Antibody variants against a bacterial DUF2200 protein

An aspartate on a helix of the target, a bacterial DUF2200 domain-containing protein, sits where two heavy-chain loops of the starting antibody Fv meet. Every structure here, like every effect on binding, is predicted by computation and has not been measured.

Target: MNQDDKMAQLTFATVYPLYVAKLARKNRSQAELDQVIQWLTGYSPAEIAAMKINPELTLESFFDQAPQMNPNRSLITGSICGVKVQKIQDPLVQNVRYLDKLVDNLYKGKSIEKVLFK

Starting antibody: VH: EVQLVQSGAEVKKPGESLKISCKGSGYTFTDQYIGWVRQMPGKGLEWMGIINIVNGLLRYSPSFQGQVTISADKSITTAYLQWSSLKASDTAMYYCARFRRFSNPLELYWGQGTLVTVSS VL: DIVMTQTPLSSPVTLGQPASISCRSSQSLLENNGNYMLSWLQQRPGQPPRLLIYKASNRYSGVPDRFSGSGAGTDFTLKISRVEAEDVGVYYCMQYLQYPFTFGGGTKVEIK

Numbering runs sequentially along each chain. Antibody residues are marked heavy or light, and all others belong to the target. The aspartate is D64, contacted by heavy Y33, R101 and F102. Acidic E47, E56 and E60 also face the heavy chain, while the light chain reaches P67, Q68, R73 and Q94. Each design is built on the current lead and compared with it, beginning with this antibody.

1. What does light N32S do in CDR-L1? Computed binding stays about level, and the swap is set aside. The asparagine rests against R73 and hydrogen bonds to Q94 and Y98. The shorter serine bonds to R73 and touches S74, so one set of polar contacts seems to stand in for another.

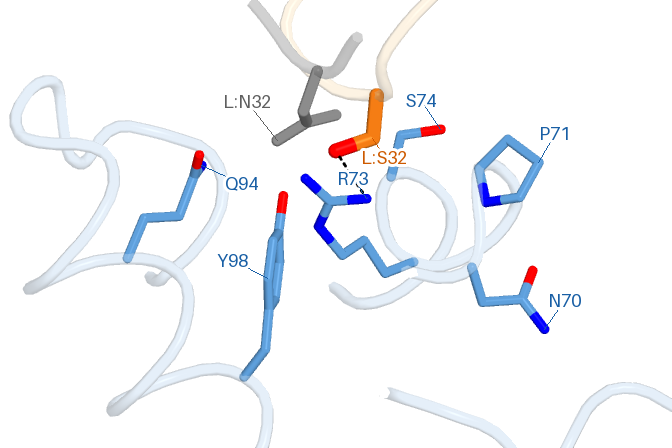
Light N32S is shown near target R73, S74, Q94 and Y98, with the old side chain gray, the new one orange and the target blue. Throughout, dashed lines are the polar contacts of just the one model drawn; only those that persist from model to model count as bonds in the text.

2. What follows from heavy D31N + Y33H + F102Y? Computed binding goes up sharply, and this becomes the current lead. In CDR-H1, heavy N31 keeps a hydrogen bond to S61, loses one to T58 and removes a negative charge beside E60, plausibly easing repulsion. Heavy H33 lies against S61, D64 and Q65 without the tyrosine's bond to S61. In CDR-H3, heavy Y102 still covers F63 and D64 but exchanges M69 for P91 and L92. No swap can take the credit alone.

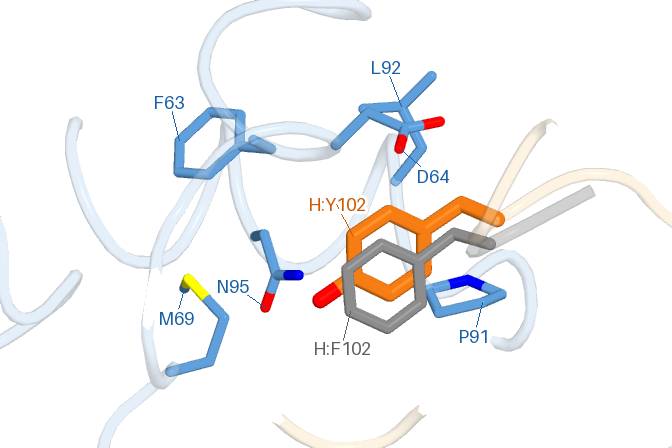
Heavy F102Y is shown with target F63, D64, M69, P91 and L92.

3. How does heavy N52H + N55R + R101I fare? Computed binding goes down steeply, and the current lead stands. Beforehand, heavy N52 only grazes the target, heavy N55 hydrogen bonds to N54 and Q65, and heavy R101 bonds to the backbone of D64 and A66. The variant cannot be placed reliably on the target, so blaming the loss of those bonds is conjecture.

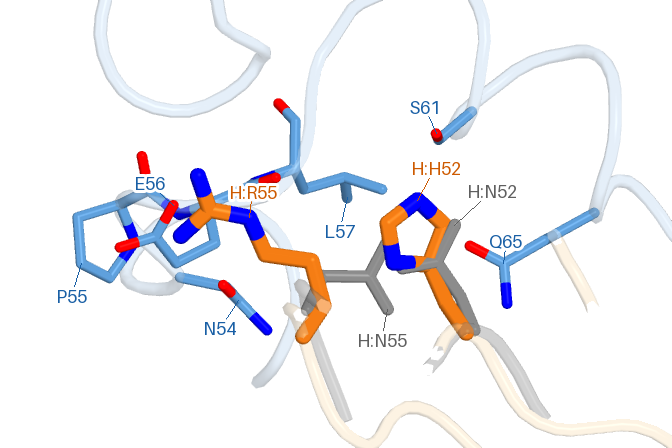
Heavy N52H + N55R is overlaid on the earlier design's pose, near target N54, E56, L57, S61 and Q65.

4. What about heavy H33N + Y102F with light N32S? There is little change in computed binding, and none is kept. Heavy N33 replaces ring packing with a hydrogen bond to D64, heavy F102 returns from P91 and L92 to M69, and light S32 bonds to R73 instead of Q94. The hydroxyl of heavy Y102 therefore looks dispensable, unless the other swaps compensate.

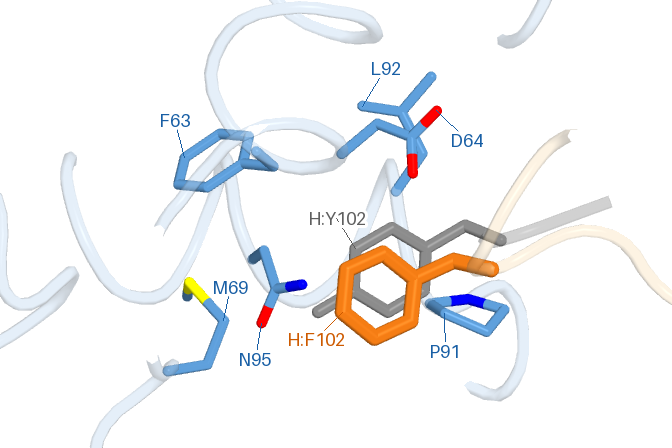
Heavy Y102F appears among target F63, D64, M69, P91 and L92.

5. Where does heavy N31E + R101K with light N33D take us? Computed binding goes far down, and the design is dropped. Heavy E31 loses the S61 bond and puts negative charge back beside E60. Heavy K101 keeps its main-chain bond to D64 but lacks arginine's bonds to the target backbone, and light D33 lets go of I88. Any of these could contribute.

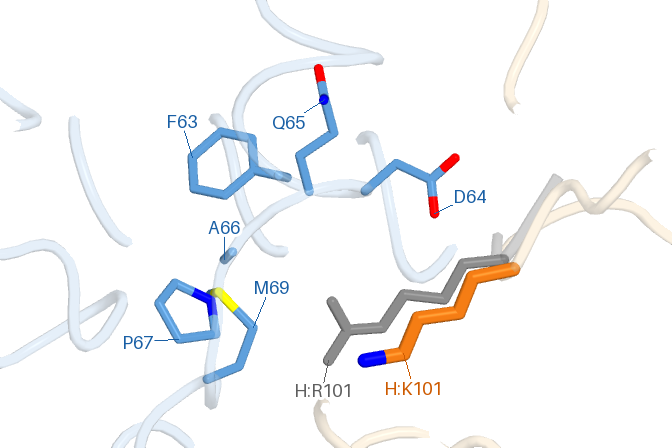
Heavy R101K is drawn beside target D64, Q65 and A66.

6. What comes of heavy R100N with light Q98Y + Y99N? A large fall in computed binding leaves the current lead in place. Heavy N100 cannot form arginine's salt bridge to E60. In CDR-L3, light Y98 touches Q68 without the former hydrogen bond, while light N99 keeps the main-chain bond to P67 but covers less of that loop. The missing bridge is a plausible cause, though not isolated here.

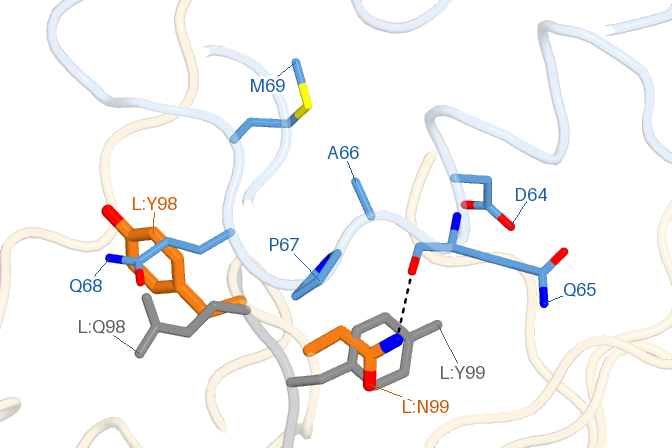
Light Q98Y + Y99N is shown along target Q65, A66, P67 and Q68.

7. What does light N33D do alone? Computed binding goes down, so asparagine stays. Its amide can donate a hydrogen bond to the backbone of I88, whereas aspartate has no side-chain donor and merely brushes P91. Neighboring light N32 also loses its bond to Q94, suggesting that the effect spreads along CDR-L1.

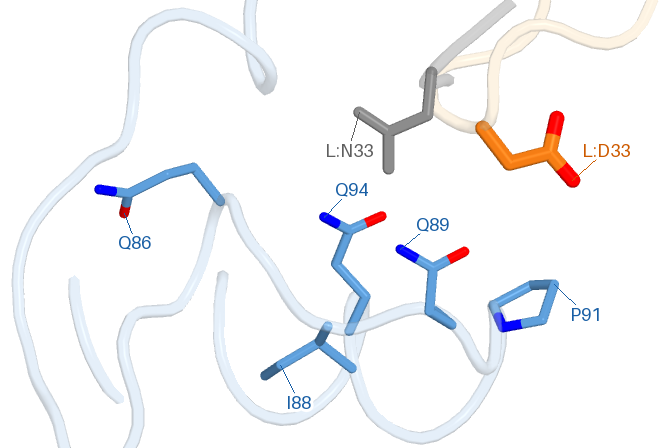
Light N33D appears near target I88, Q89, P91 and Q94.

8. And heavy R100D alone? Down goes computed binding, by a wide margin, and arginine is retained. The salt bridge to E60 disappears, the aspartate finds no lasting partner, and heavy R101 loses contacts with D64. This acidic helix appears to favor a positive charge here, which also fits design 6.

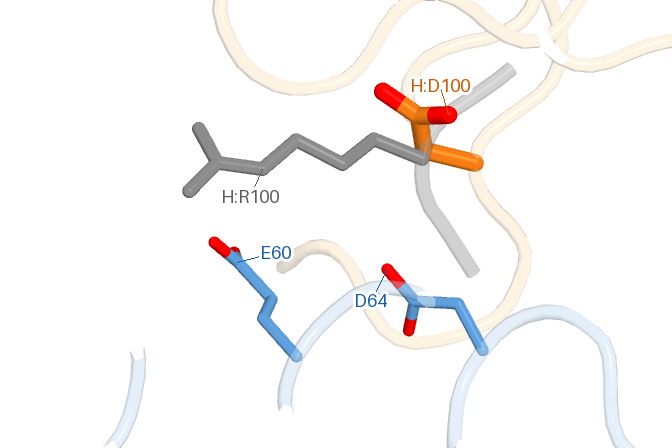
Heavy R100D is shown with target E60 and D64.

9. What happens with heavy H33Q and light N35I + Y99H? Computed binding goes up, and all three swaps enter the current lead. Heavy Q33 hydrogen bonds to D64, where histidine only packed. Light I35 reaches P91, a nonpolar ring suited to isoleucine, where asparagine had no stable contact. Light H99 covers less than tyrosine but preserves the main-chain bond to P67. Their separate shares are unknown.

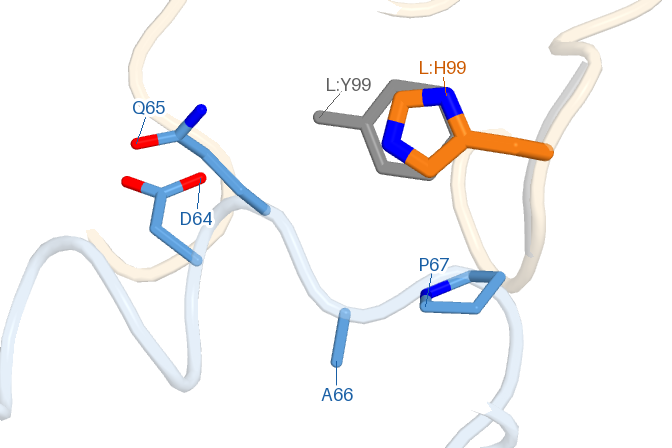
Light Y99H is drawn against target D64, Q65, A66 and P67.

10. How about heavy N52H + R59L with light H99W? Computed binding drops a long way, and nothing carries forward. In CDR-H2, heavy H52 bonds to S61 instead of Q65, and heavy L59 gives up both the E47 salt bridge and contact with P67. Light W99 loses the main-chain bond to P67, perhaps because its bulk fits poorly. Both chains thus loosen their contact with the same proline.

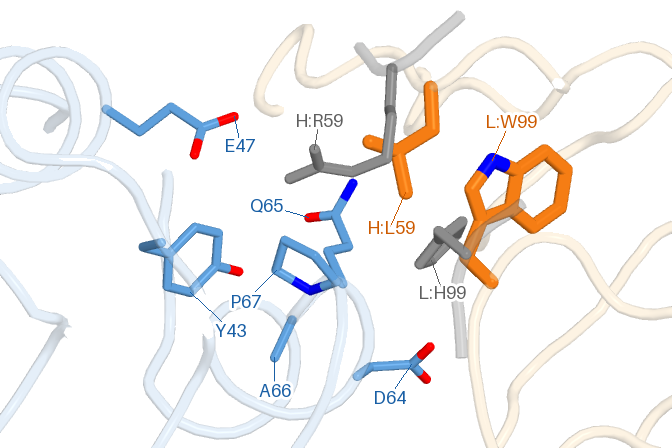
Heavy R59L and light H99W are shown with target E47, Q65 and P67.

11. What is the effect of heavy N31P + L57K with light I35L? This design sends computed binding sharply down and is discarded. Heavy P31 lacks the amide that now bonds to E60 and D64. Heavy K57 gains a salt bridge to E47 but abandons the nonpolar patch of target M51 and L57, and light L35 no longer reaches P91. The added charge pair apparently cannot offset these losses.

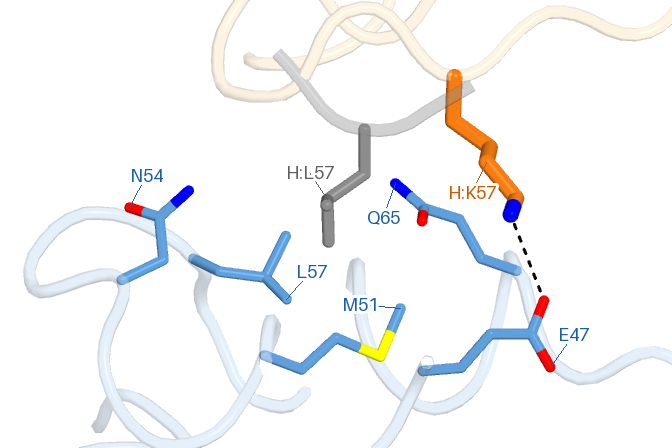
Heavy L57K appears with target E47, M51, L57 and Q65.

12. What does heavy F29S do in CDR-H1? Computed binding goes up, making this the current lead. The phenylalanine has no persistent target contact, and serine only skims E60, so direct contacts do not explain the gain. Elsewhere, heavy R101 gains a salt bridge to D64 while losing its bond to A66, and light N33 engages Q89. The antibody may be sitting a little differently.

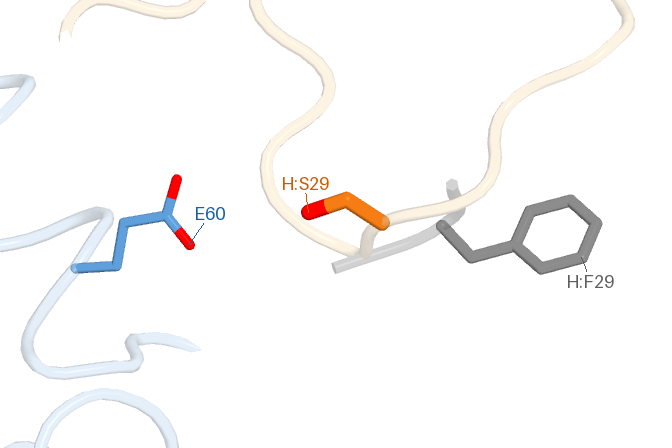
Heavy F29S is shown near target E60.

13. What do we get from heavy R101W + Y102V with light E31V? Computed binding goes down heavily, and the current lead holds. Heavy W101 keeps hydrogen bonds to D64 but cannot pair with its charge. Heavy V102 still touches F63 and D64 but falls short of P91, L92 and N95. Light V31 forfeits the R73 salt bridge and a bond to N95. Lost charge pairing and lost reach may both matter.

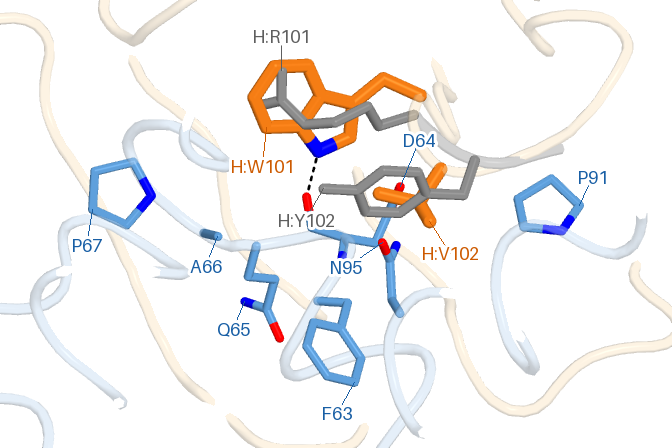
Heavy R101W + Y102V is shown near target F63, D64, P91 and N95, with the old binder overlaid on the new pose.

14. How does heavy Q33Y + R100N with light N32F compare? Its computed binding is much lower, so it is passed over. Heavy Y33 retains a bond to D64, but heavy N100 again loses the E60 bridge. Light F32 leans on Q94 without asparagine's bonds to Q89 and Q94. Every design lacking heavy R100 falls steeply, making that swap a likely contributor.

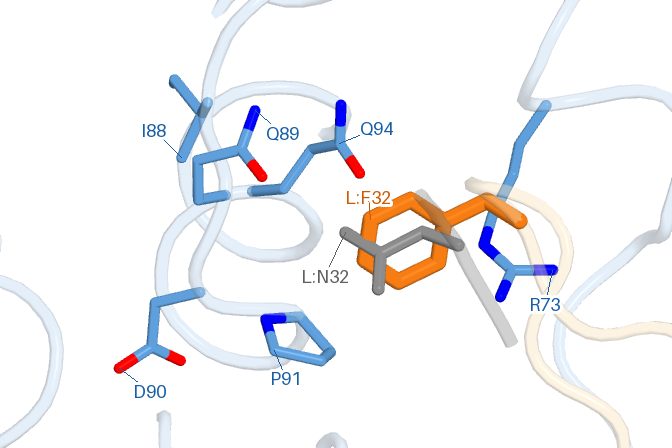
Light N32F is drawn with target Q89, P91 and Q94.

15. What about heavy F99I in CDR-H3? Computed binding hardly moves, and phenylalanine remains. Either side chain makes only glancing contact with D64, and nearby contacts are both gained and lost. The position seems to accept either nonpolar shape.

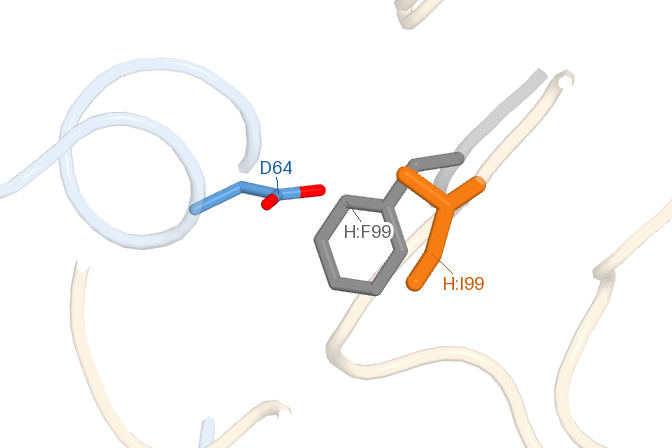
Heavy F99I appears beside target D64.

16. What does heavy N52H do by itself? Computed binding is essentially unchanged, and the swap is not adopted. Histidine stays against Q65 while moving its hydrogen bond from Q65 to S61. This suggests that the companion swaps drive the losses in designs 3 and 10, although those are built on earlier leads.

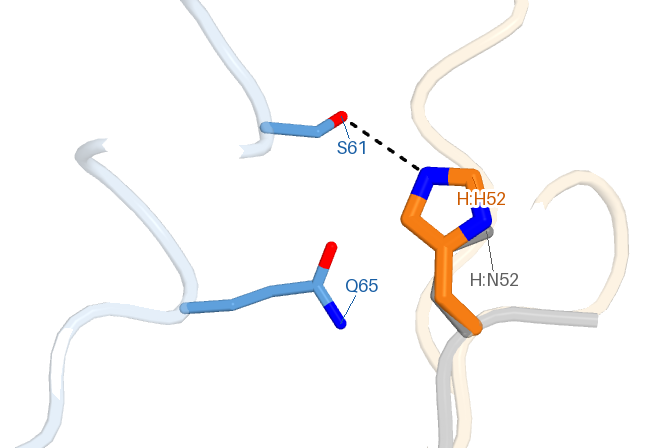
Heavy N52H is shown with target S61 and Q65.

The best of the series is design 12, whose computed binding is far above the start and whose interface is predicted with confidence. Relative to the start, it carries heavy F29S + D31N + Y33Q + F102Y and light N35I + Y99H.

Final antibody: VH: EVQLVQSGAEVKKPGESLKISCKGSGYTSTNQQIGWVRQMPGKGLEWMGIINIVNGLLRYSPSFQGQVTISADKSITTAYLQWSSLKASDTAMYYCARFRRYSNPLELYWGQGTLVTVSS VL: DIVMTQTPLSSPVTLGQPASISCRSSQSLLENNGIYMLSWLQQRPGQPPRLLIYKASNRYSGVPDRFSGSGAGTDFTLKISRVEAEDVGVYYCMQYLQHPFTFGGGTKVEIK

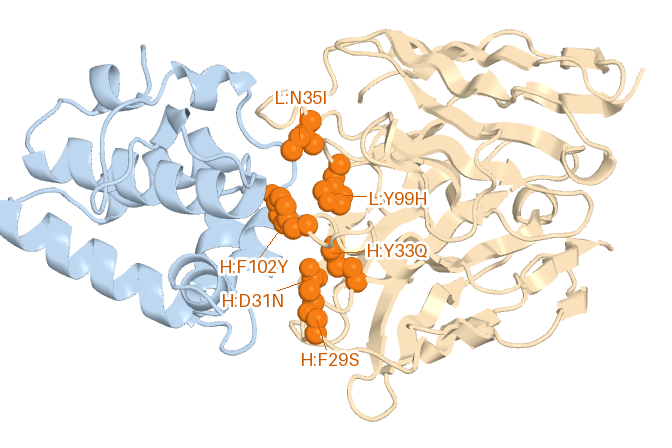
The whole final complex has the target in pale blue, the binder in pale orange and the side chains that differ from the start as orange spheres.

So what does this target want from a binder? The predictions favor positive side chains across its acidic face. The clearest case is heavy R100 against E60, accompanied by heavy R101 at D64, heavy R59 at E47 and the untested heavy K74 at E56. Light E31 supplies the opposite charge for R73.

Around those pairs, they favor neutral hydrogen-bonding side chains at heavy 31 and 33 and light 32 and 33. Packing comes from heavy L57 on target M51 and L57, an aromatic ring at heavy 102 over F63, and light I35 on P91, while light 99 holds the backbone of P67. Most of these preferences rest on combined swaps. Serine is favored over phenylalanine at heavy 29, probably indirectly, and heavy 52 and 99 tolerate the alternatives tried.

The predictions argue against acids at heavy 100 and light 33, and probably at heavy 31. More tentatively, they discourage replacing salt-bridging residues with nonpolar ones or crowding P67 with tryptophan.